Designing a minibinder against a Veillonella DUF1934 protein

The target was a DUF1934 domain-containing protein from Veillonella.

Target sequence: MEQIKRKDETLYIGSDWSRVYEIKGMDLKDATAICKFRDTNDTLLIEAECTIQDNRIYLTVKSALSLKIPRGVKQGKYDIFLIGNTYTYKIMMGSITFIPDVSMH

Starting binder sequence: MTFEEMMKKLEEAFEAGSLQKLIEVFKKNGFELEVSPKLDKKGKIDYWIADITKGNSALAVFFNKENGGEKKIVKNIRDLVRKSRKALEKAFNQ

Here is the predicted structure of the unmutated complex.
Amino acid sequence: MEQIKRKDETLYIGSDWSRVYEIKGMDLKDATAICKFRDTNDTLLIEAECTIQDNRIYLTVKSALSLKIPRGVKQGKYDIFLIGNTYTYKIMMGSITFIPDVSMH
Amino acid sequence: MTFEEMMKKLEEAFEAGSLQKLIEVFKKNGFELEVSPKLDKKGKIDYWIADITKGNSALAVFFNKENGGEKKIVKNIRDLVRKSRKALEKAFNQ
Repeated sequence: MEQIKRKDETLYIGSDWSRVYEIKGMDLKDATAICKFRDTNDTLLIEAECTIQDNRIYLTVKSALSLKIPRGVKQGKYDIFLIGNTYTYKIMMGSITFIPDVSMH
Repeated sequence: MTFEEMMKKLEEAFEAGSLQKLIEVFKKNGFELEVSPKLDKKGKIDYWIADITKGNSALAVFFNKENGGEKKIVKNIRDLVRKSRKALEKAFNQ
């Protein structure tokens, strides 16, 4: 992968946020994935739970974790790294919009 | 429409090999299906990405550049959907 996929994202605070990425043609044995969310000043906000099974990457931000994002933070950025024994790839990046919940639960 | 009715309509679109029908069925049910190429430094297609998004949930498949014909794109989406039925149903019900 010579060029990173750029995709702008939305996260609705207070609900579970999930991604399932299937990577065809690549063996992900012993690889790890990292997904961090930062505000526009590069301050770390949260980190998604990342697991890999077979050729799939599972990313989750549970609702309780998303509630730790300060309510004044409306915009941020994220990236997703895939790290194997012999490689490190940034497979996705973009801006992220945080939509606060009305129920404040 | 119910989740089972959506799945039936998706299967009809898969049988027809129609990306447009897939987009329409997903859109009627609050999903967005996007298919895009990722380009290399020379502006040539490096691989394809199909992603399906609703609210906080998304599914995607990254697949070989040789599979960019409509019938092959539809097949990759079908395989993603069939393998991810539980995740798709959870997204449908949110």

All structures were computer models, and the effects on binding were predicted from them rather than measured.

Round 1. The binder was changed by mutating glutamate 34 to alanine, on its first strand, where Glu34 had formed a salt bridge with target Lys7. Predicted binding was impaired, and the starting design remained the running best. Ala34 made no lasting target contact. The lost bridge may have mattered in this particular sequence, though that would not make an acid essential here.

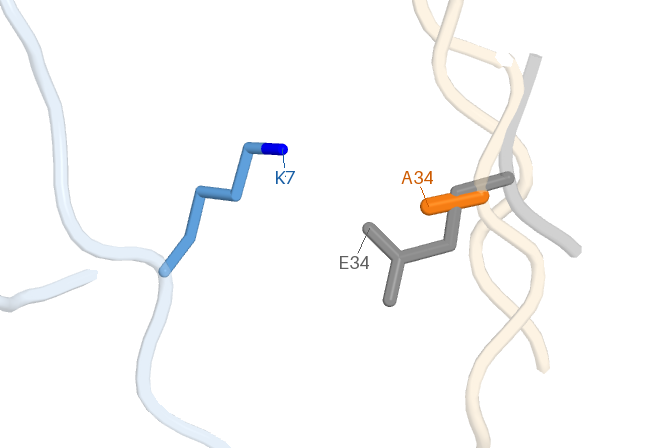
Binder glutamate 34 (old side chain, gray) to alanine (new, orange), beside target Lys7 (blue). Throughout, dashed lines are the polar contacts of just the one model drawn; a bond that most other predictions lack is treated as absent in the text.

Round 2. Leucine 39 to methionine came with asparagine 56 to glutamate. Leu39, on the first strand, had grazed target Gln3, while the loop residue Asn56 had hydrogen-bonded to the target backbone at Tyr12, Ser15 and Asp16. The pair greatly weakened predicted affinity and was dropped. The binder could not be placed reliably on the target. Glutamate's inability to donate side-chain hydrogen bonds is a plausible cause, but neither mutation was tested alone.

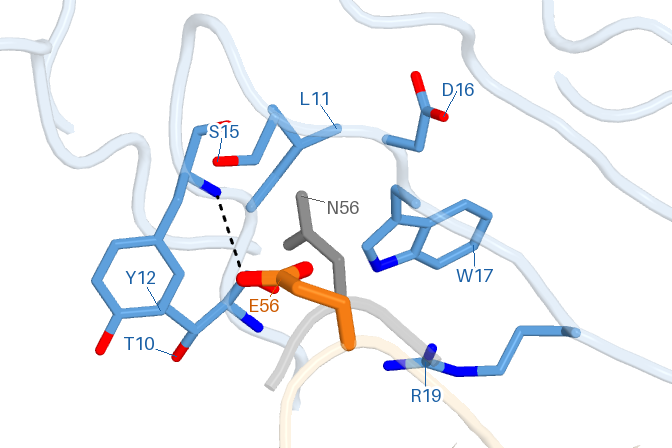
Binder asparagine 56 to glutamate, near target Tyr12, Ser15, Asp16 and Trp17.

Round 3. Alanine 58 to glycine removed a third-strand methyl group that had rested against target Arg19. With glycine in place, predicted affinity rose, making this the running best. Gly58 kept the backbone hydrogen bonds to target Ser18 and Val20, while binder Lys38 and Lys41 gained contacts with target Glu2 and Met1, respectively. Losing the methyl may have let the paired strands settle more comfortably.

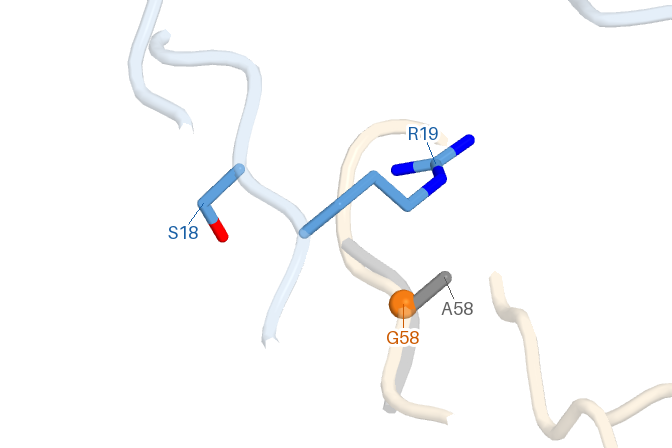
Binder alanine 58 to glycine, beside target Ser18 and Arg19.

Round 4. Glycine 58 to histidine put a ring where only backbone had met the target. This variant was expected to bind far more weakly than the running best, so Gly58 stayed. His58 hydrogen-bonded to target Glu9, Arg19 and Tyr21, but binder Glu34 and Lys38 each lost a salt bridge. Fitting a rigid ring among those polar groups perhaps cost more than the new contacts returned.

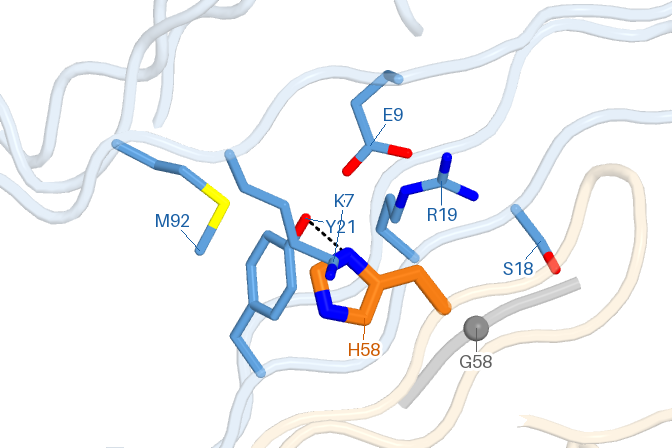
Binder glycine 58 to histidine, among target Lys7, Glu9, Arg19, Tyr21 and Met92.

Round 5. The binder's second strand received aspartate 51 to tyrosine, replacing a salt-bridge partner of target Lys7. What followed for predicted binding was little net effect, and Asp51 was retained. Tyr51 lay against target Lys7 and Tyr21 and hydrogen-bonded to Glu9 and Arg19, which probably made up for the lost charge pair.

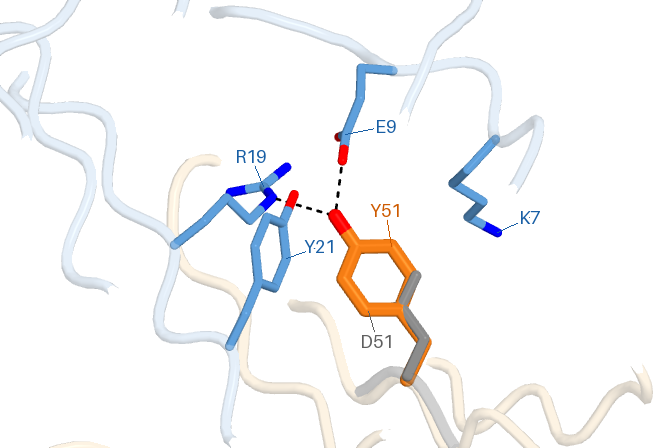
Binder aspartate 51 to tyrosine, with target Lys7, Glu9, Arg19 and Tyr21.

Round 6. Threonine 2 to serine accompanied lysine 38 to glutamate. Thr2 had made no lasting contact, whereas first-strand Lys38 had bridged to target Glu2 and lain along Gln3, Ile4 and Lys5. The pair improved predicted affinity and joined the running best. Ser2 stayed unengaged, Glu38 rested on target Lys5, and binder Tyr47 reached target Met1. An acid may suit the target's basic stretch from Lys5 to Lys7, although the two mutations were never separated.

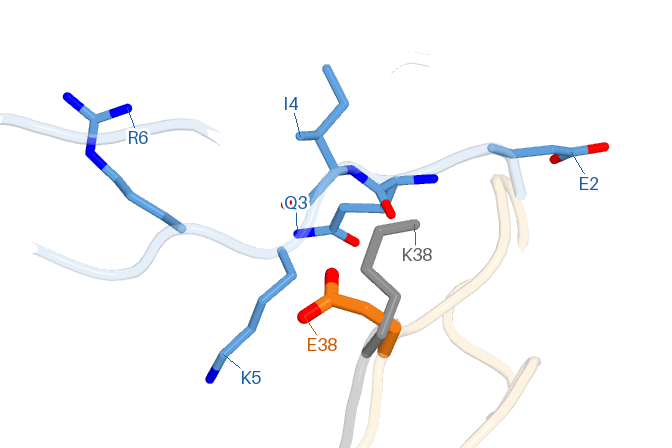
Binder lysine 38 to glutamate, alongside target Glu2 through Arg6.

Round 7. Leucine 39 to alanine shortened a side chain that had only brushed target Gln3. With this mutation in the binder, predicted affinity held about level, and the running best was unchanged. Ala39 hydrogen-bonded to that glutamine through its backbone, suggesting that the leucine side chain had contributed little.

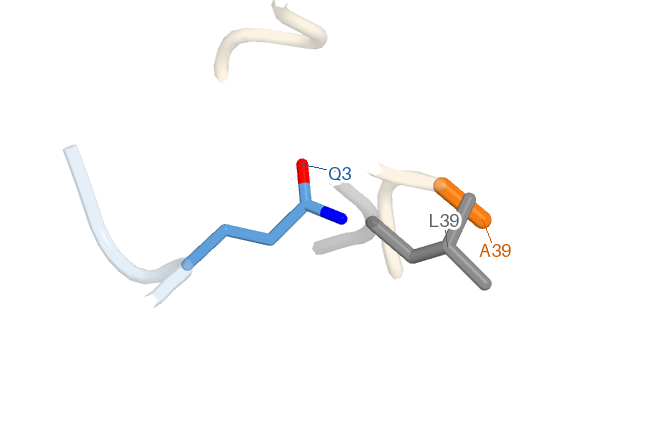
Binder leucine 39 to alanine, next to target Gln3.

Round 8. Asparagine 56 to arginine was paired with phenylalanine 63 to leucine. Asn56 had gripped the target backbone at Tyr12, Ser15 and Asp16, and third-strand Phe63 had touched target Lys24. Much weaker binding was expected than for the running best, and both mutations were discarded. Leu63 still touched the lysine. Arg56 kept its main-chain bonds but lost those of the asparagine side chain, implicating the short amide without isolating its effect.

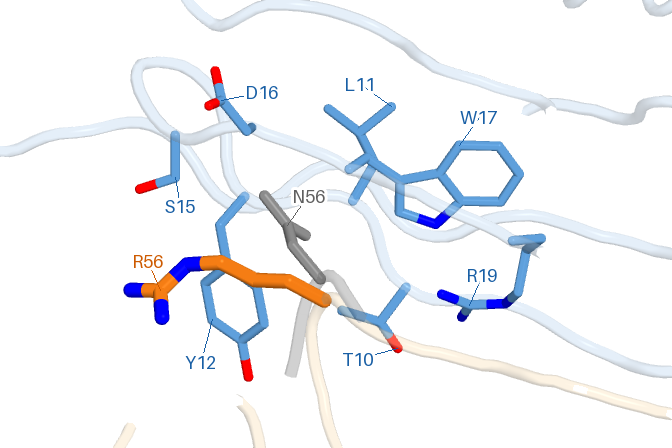
Binder asparagine 56 to arginine, near target Tyr12, Ser15, Asp16 and Arg19.

Round 9. The second strand was changed by isoleucine 49 to leucine and aspartate 51 to leucine. Ile49 had leaned on target Lys5, and Asp51 had paired with target Lys7. Severe impairment of binding was predicted, so neither was kept. Leu49 merely grazed target Met92, and Leu51 found no steady partner. Releasing both lysines without compensation probably hurt, though each mutation's share is unknown.

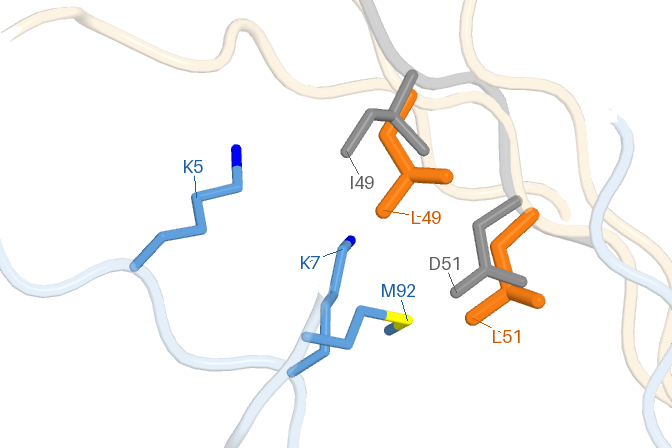
Binder isoleucine 49 and aspartate 51 each to leucine, with target Lys5, Lys7 and Met92.

Round 10. Glycine 58 to glutamate added a charge where the binder had offered only backbone bonds. This left predicted affinity much as it was, and Gly58 remained. Glu58 formed salt bridges with target Lys7 and Arg19 but sat near the negatively charged target Glu9, while binder Glu34 lost its bridge to that lysine. The gains and losses apparently cancelled.

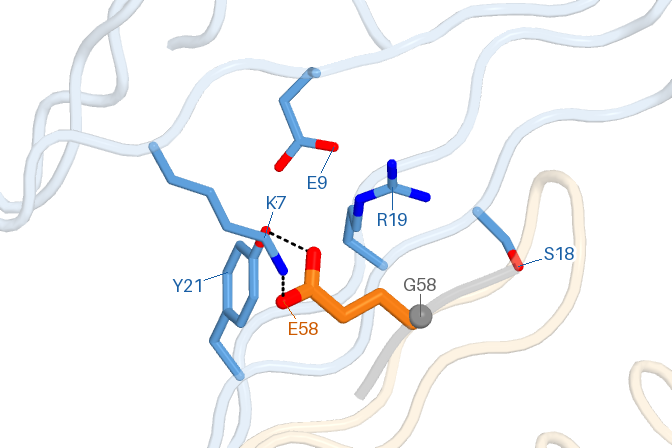
Binder glycine 58 to glutamate, among target Lys7, Glu9, Arg19 and Tyr21.

Round 11. Glutamate 34 to lysine arrived with glycine 69 to glutamate. Glu34 had bridged to target Lys5 and Lys7, while Gly69, in a loop, had no stable contact. With both in the binder, predicted affinity rose, giving a new running best. Neither new residue steadily touched the target, so direct contacts did not explain the gain. It may have been indirect, since binder Asp46 now hydrogen-bonded to target Gln3, and binder Tyr47 engaged target Lys5 and the Arg6 backbone. Despite round 1, Glu34 was evidently dispensable in this setting.

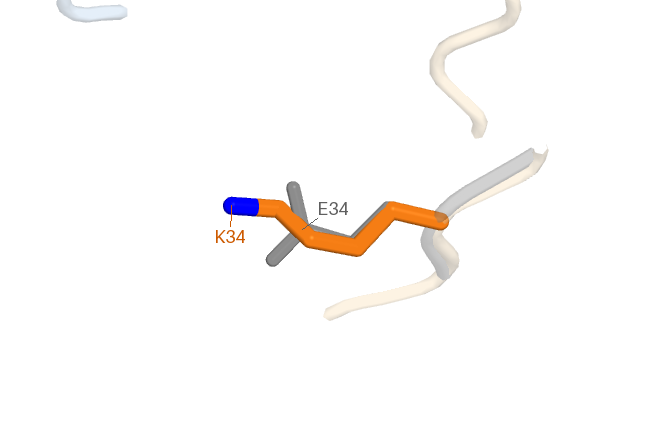
Binder glutamate 34 to lysine, with the earlier binder overlaid on the new pose and no target residue close enough to draw.

Round 12. Phenylalanine 62 to glycine deleted a third-strand ring nestled among target Lys5, Lys7, Tyr21, Ile23 and Met92. The variant was expected to bind far more weakly than the running best and was set aside. Gly62 preserved the backbone bonds to target Glu22 and Lys24 but none of the packing, suggesting that strand pairing needed the support of buried nonpolar surface.

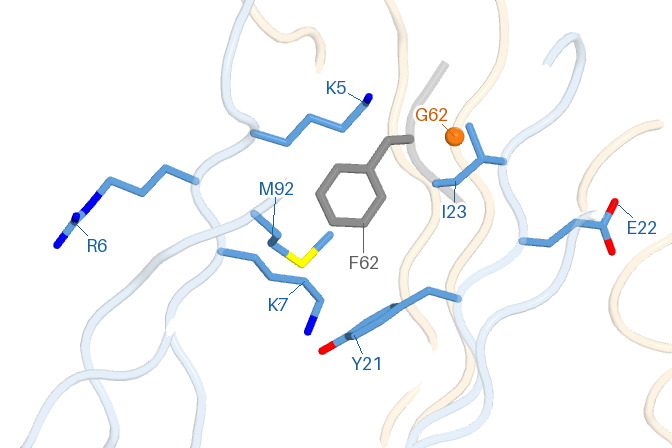
Binder phenylalanine 62 to glycine, facing target Lys5, Lys7, Tyr21, Ile23 and Met92.

Round 13. The third helix was changed by serine 84 to isoleucine, removing a hydrogen bond to target Arg56. Essentially no net effect on binding was predicted, and Ser84 stayed. Ile84 rested against the same arginine, apparently trading a polar contact for packing of similar worth.

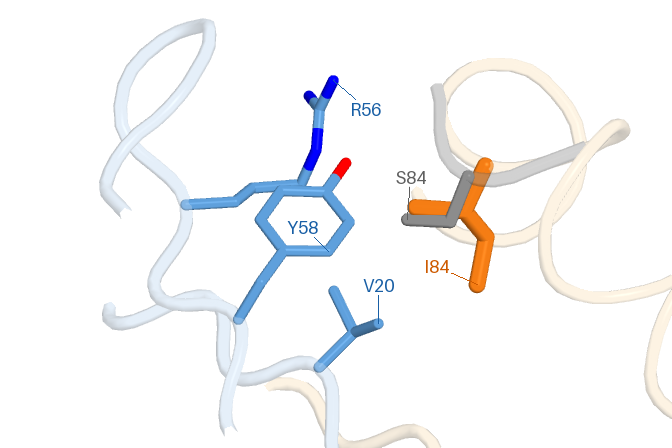
Binder serine 84 to isoleucine, near target Val20, Arg56 and Tyr58.

Round 14. Aspartate 51 to alanine was combined with glycine 58 to serine. Asp51 had bridged to target Lys7, and Gly58 had paired with the target backbone. Together the mutations sharply weakened predicted affinity and were rejected. Ala51 lost contact, Ser58 touched target Arg19, and binder Tyr47 let go of target Lys5 and Arg6. The missing bridge, the added side chain at 58, or both could have been responsible.

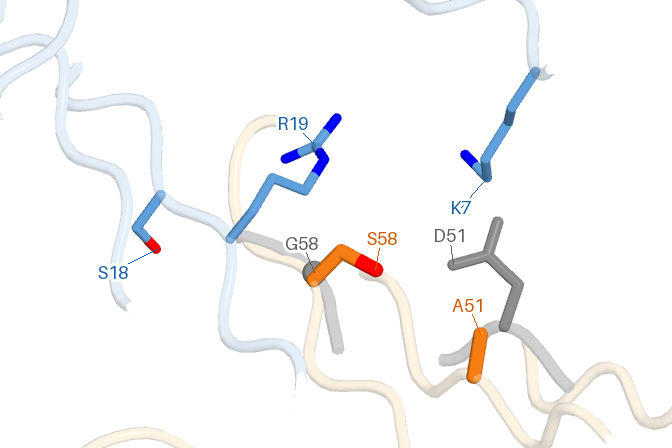
Binder glycine 58 to serine and aspartate 51 to alanine, with target Lys7, Ser18 and Arg19.

Round 15. Tyrosine 47 to arginine came with leucine 59 to tryptophan. Second-strand Tyr47 had contacted target Gln3, Lys5 and Arg6, and third-strand Leu59 had touched target Val20. With these in place, predicted affinity fell, and the running best stood. The binder shifted, leaving Trp59 on the valine and Arg47 just skimming target Ile23 and Met26. Arginine may be unwelcome beside the target's basic stretch, though tryptophan's bulk could also have contributed.

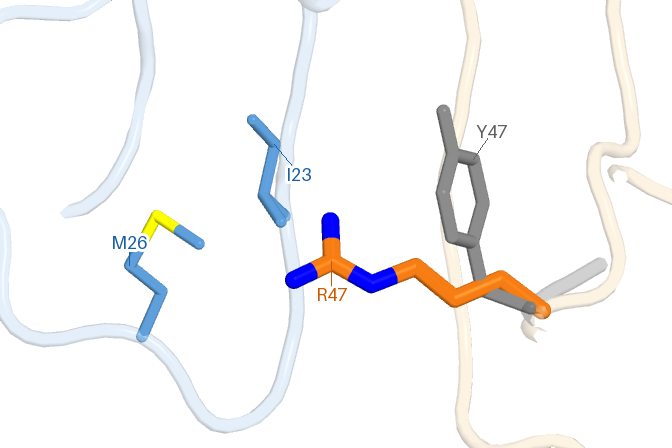
Binder tyrosine 47 to arginine, near target Ile23 and Met26, with the earlier binder overlaid on the new pose.

Round 16. Aspartate 51 to histidine and phenylalanine 62 to leucine altered both the salt bridge to target Lys7 and the ring covering target Tyr21, Ile23 and Met92. Far weaker binding was expected than for the running best, and neither was adopted. In a shifted pose, His51 touched target Lys7, Tyr21 and Met92 without a salt bridge, while Leu62 packed against only Tyr21 and Ile23. Leucine may have underfilled the site, but its effect could not be separated from the histidine's.

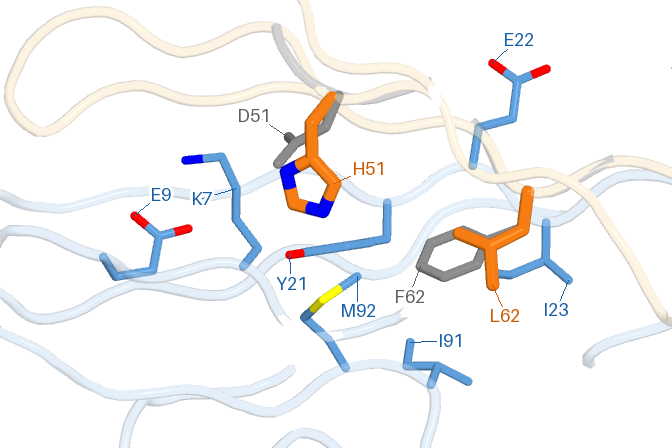
Binder phenylalanine 62 to leucine and aspartate 51 to histidine, near target Lys7, Tyr21, Ile23 and Met92, with the earlier binder overlaid on the new pose.

The overall best design came from round 11 and was predicted to bind far better than the start, with a confidently modelled interface. It carried threonine 2 to serine, glutamate 34 to lysine, lysine 38 to glutamate, alanine 58 to glycine and glycine 69 to glutamate.

Final binder sequence: MSFEEMMKKLEEAFEAGSLQKLIEVFKKNGFELKVSPELDKKGKIDYWIADITKGNSGLAVFFNKENGEEKKIVKNIRDLVRKSRKALEKAFNQ

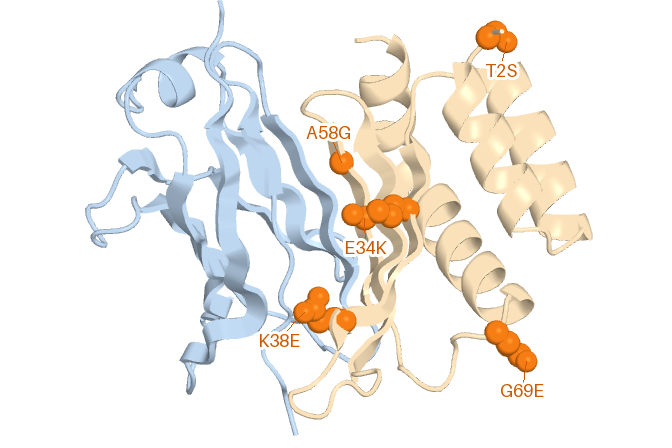
The final complex, with the target pale blue, the binder pale orange and the mutated side chains as orange spheres.

The predictions favor a binder whose third strand pairs, through backbone positions 58, 60 and 62, with the target from Ser18 to Lys24. At one end they favor asparagine at 56, whose short amide bonds to the target backbone, and at the other a large nonpolar ring at 62, covering target Tyr21, Ile23 and Met92. Glycine suits binder position 58, where glutamate was tolerated and histidine was not. Position 51 appears to need either an acid for target Lys7 or a replacement, such as tyrosine, that supplies compensating contacts. Binder Tyr47 and Glu38 accompanied the best results near the target's basic N-terminal stretch, though neither was tested alone, while positions 39 and 84 allowed some latitude.

The predictions argue against replacing Asn56 with a longer charged residue, shrinking Phe62, or leaving position 51 without a partner. They also caution against adding contacts for their own sake, since a side chain that touched more of the target could fare much worse than none at all.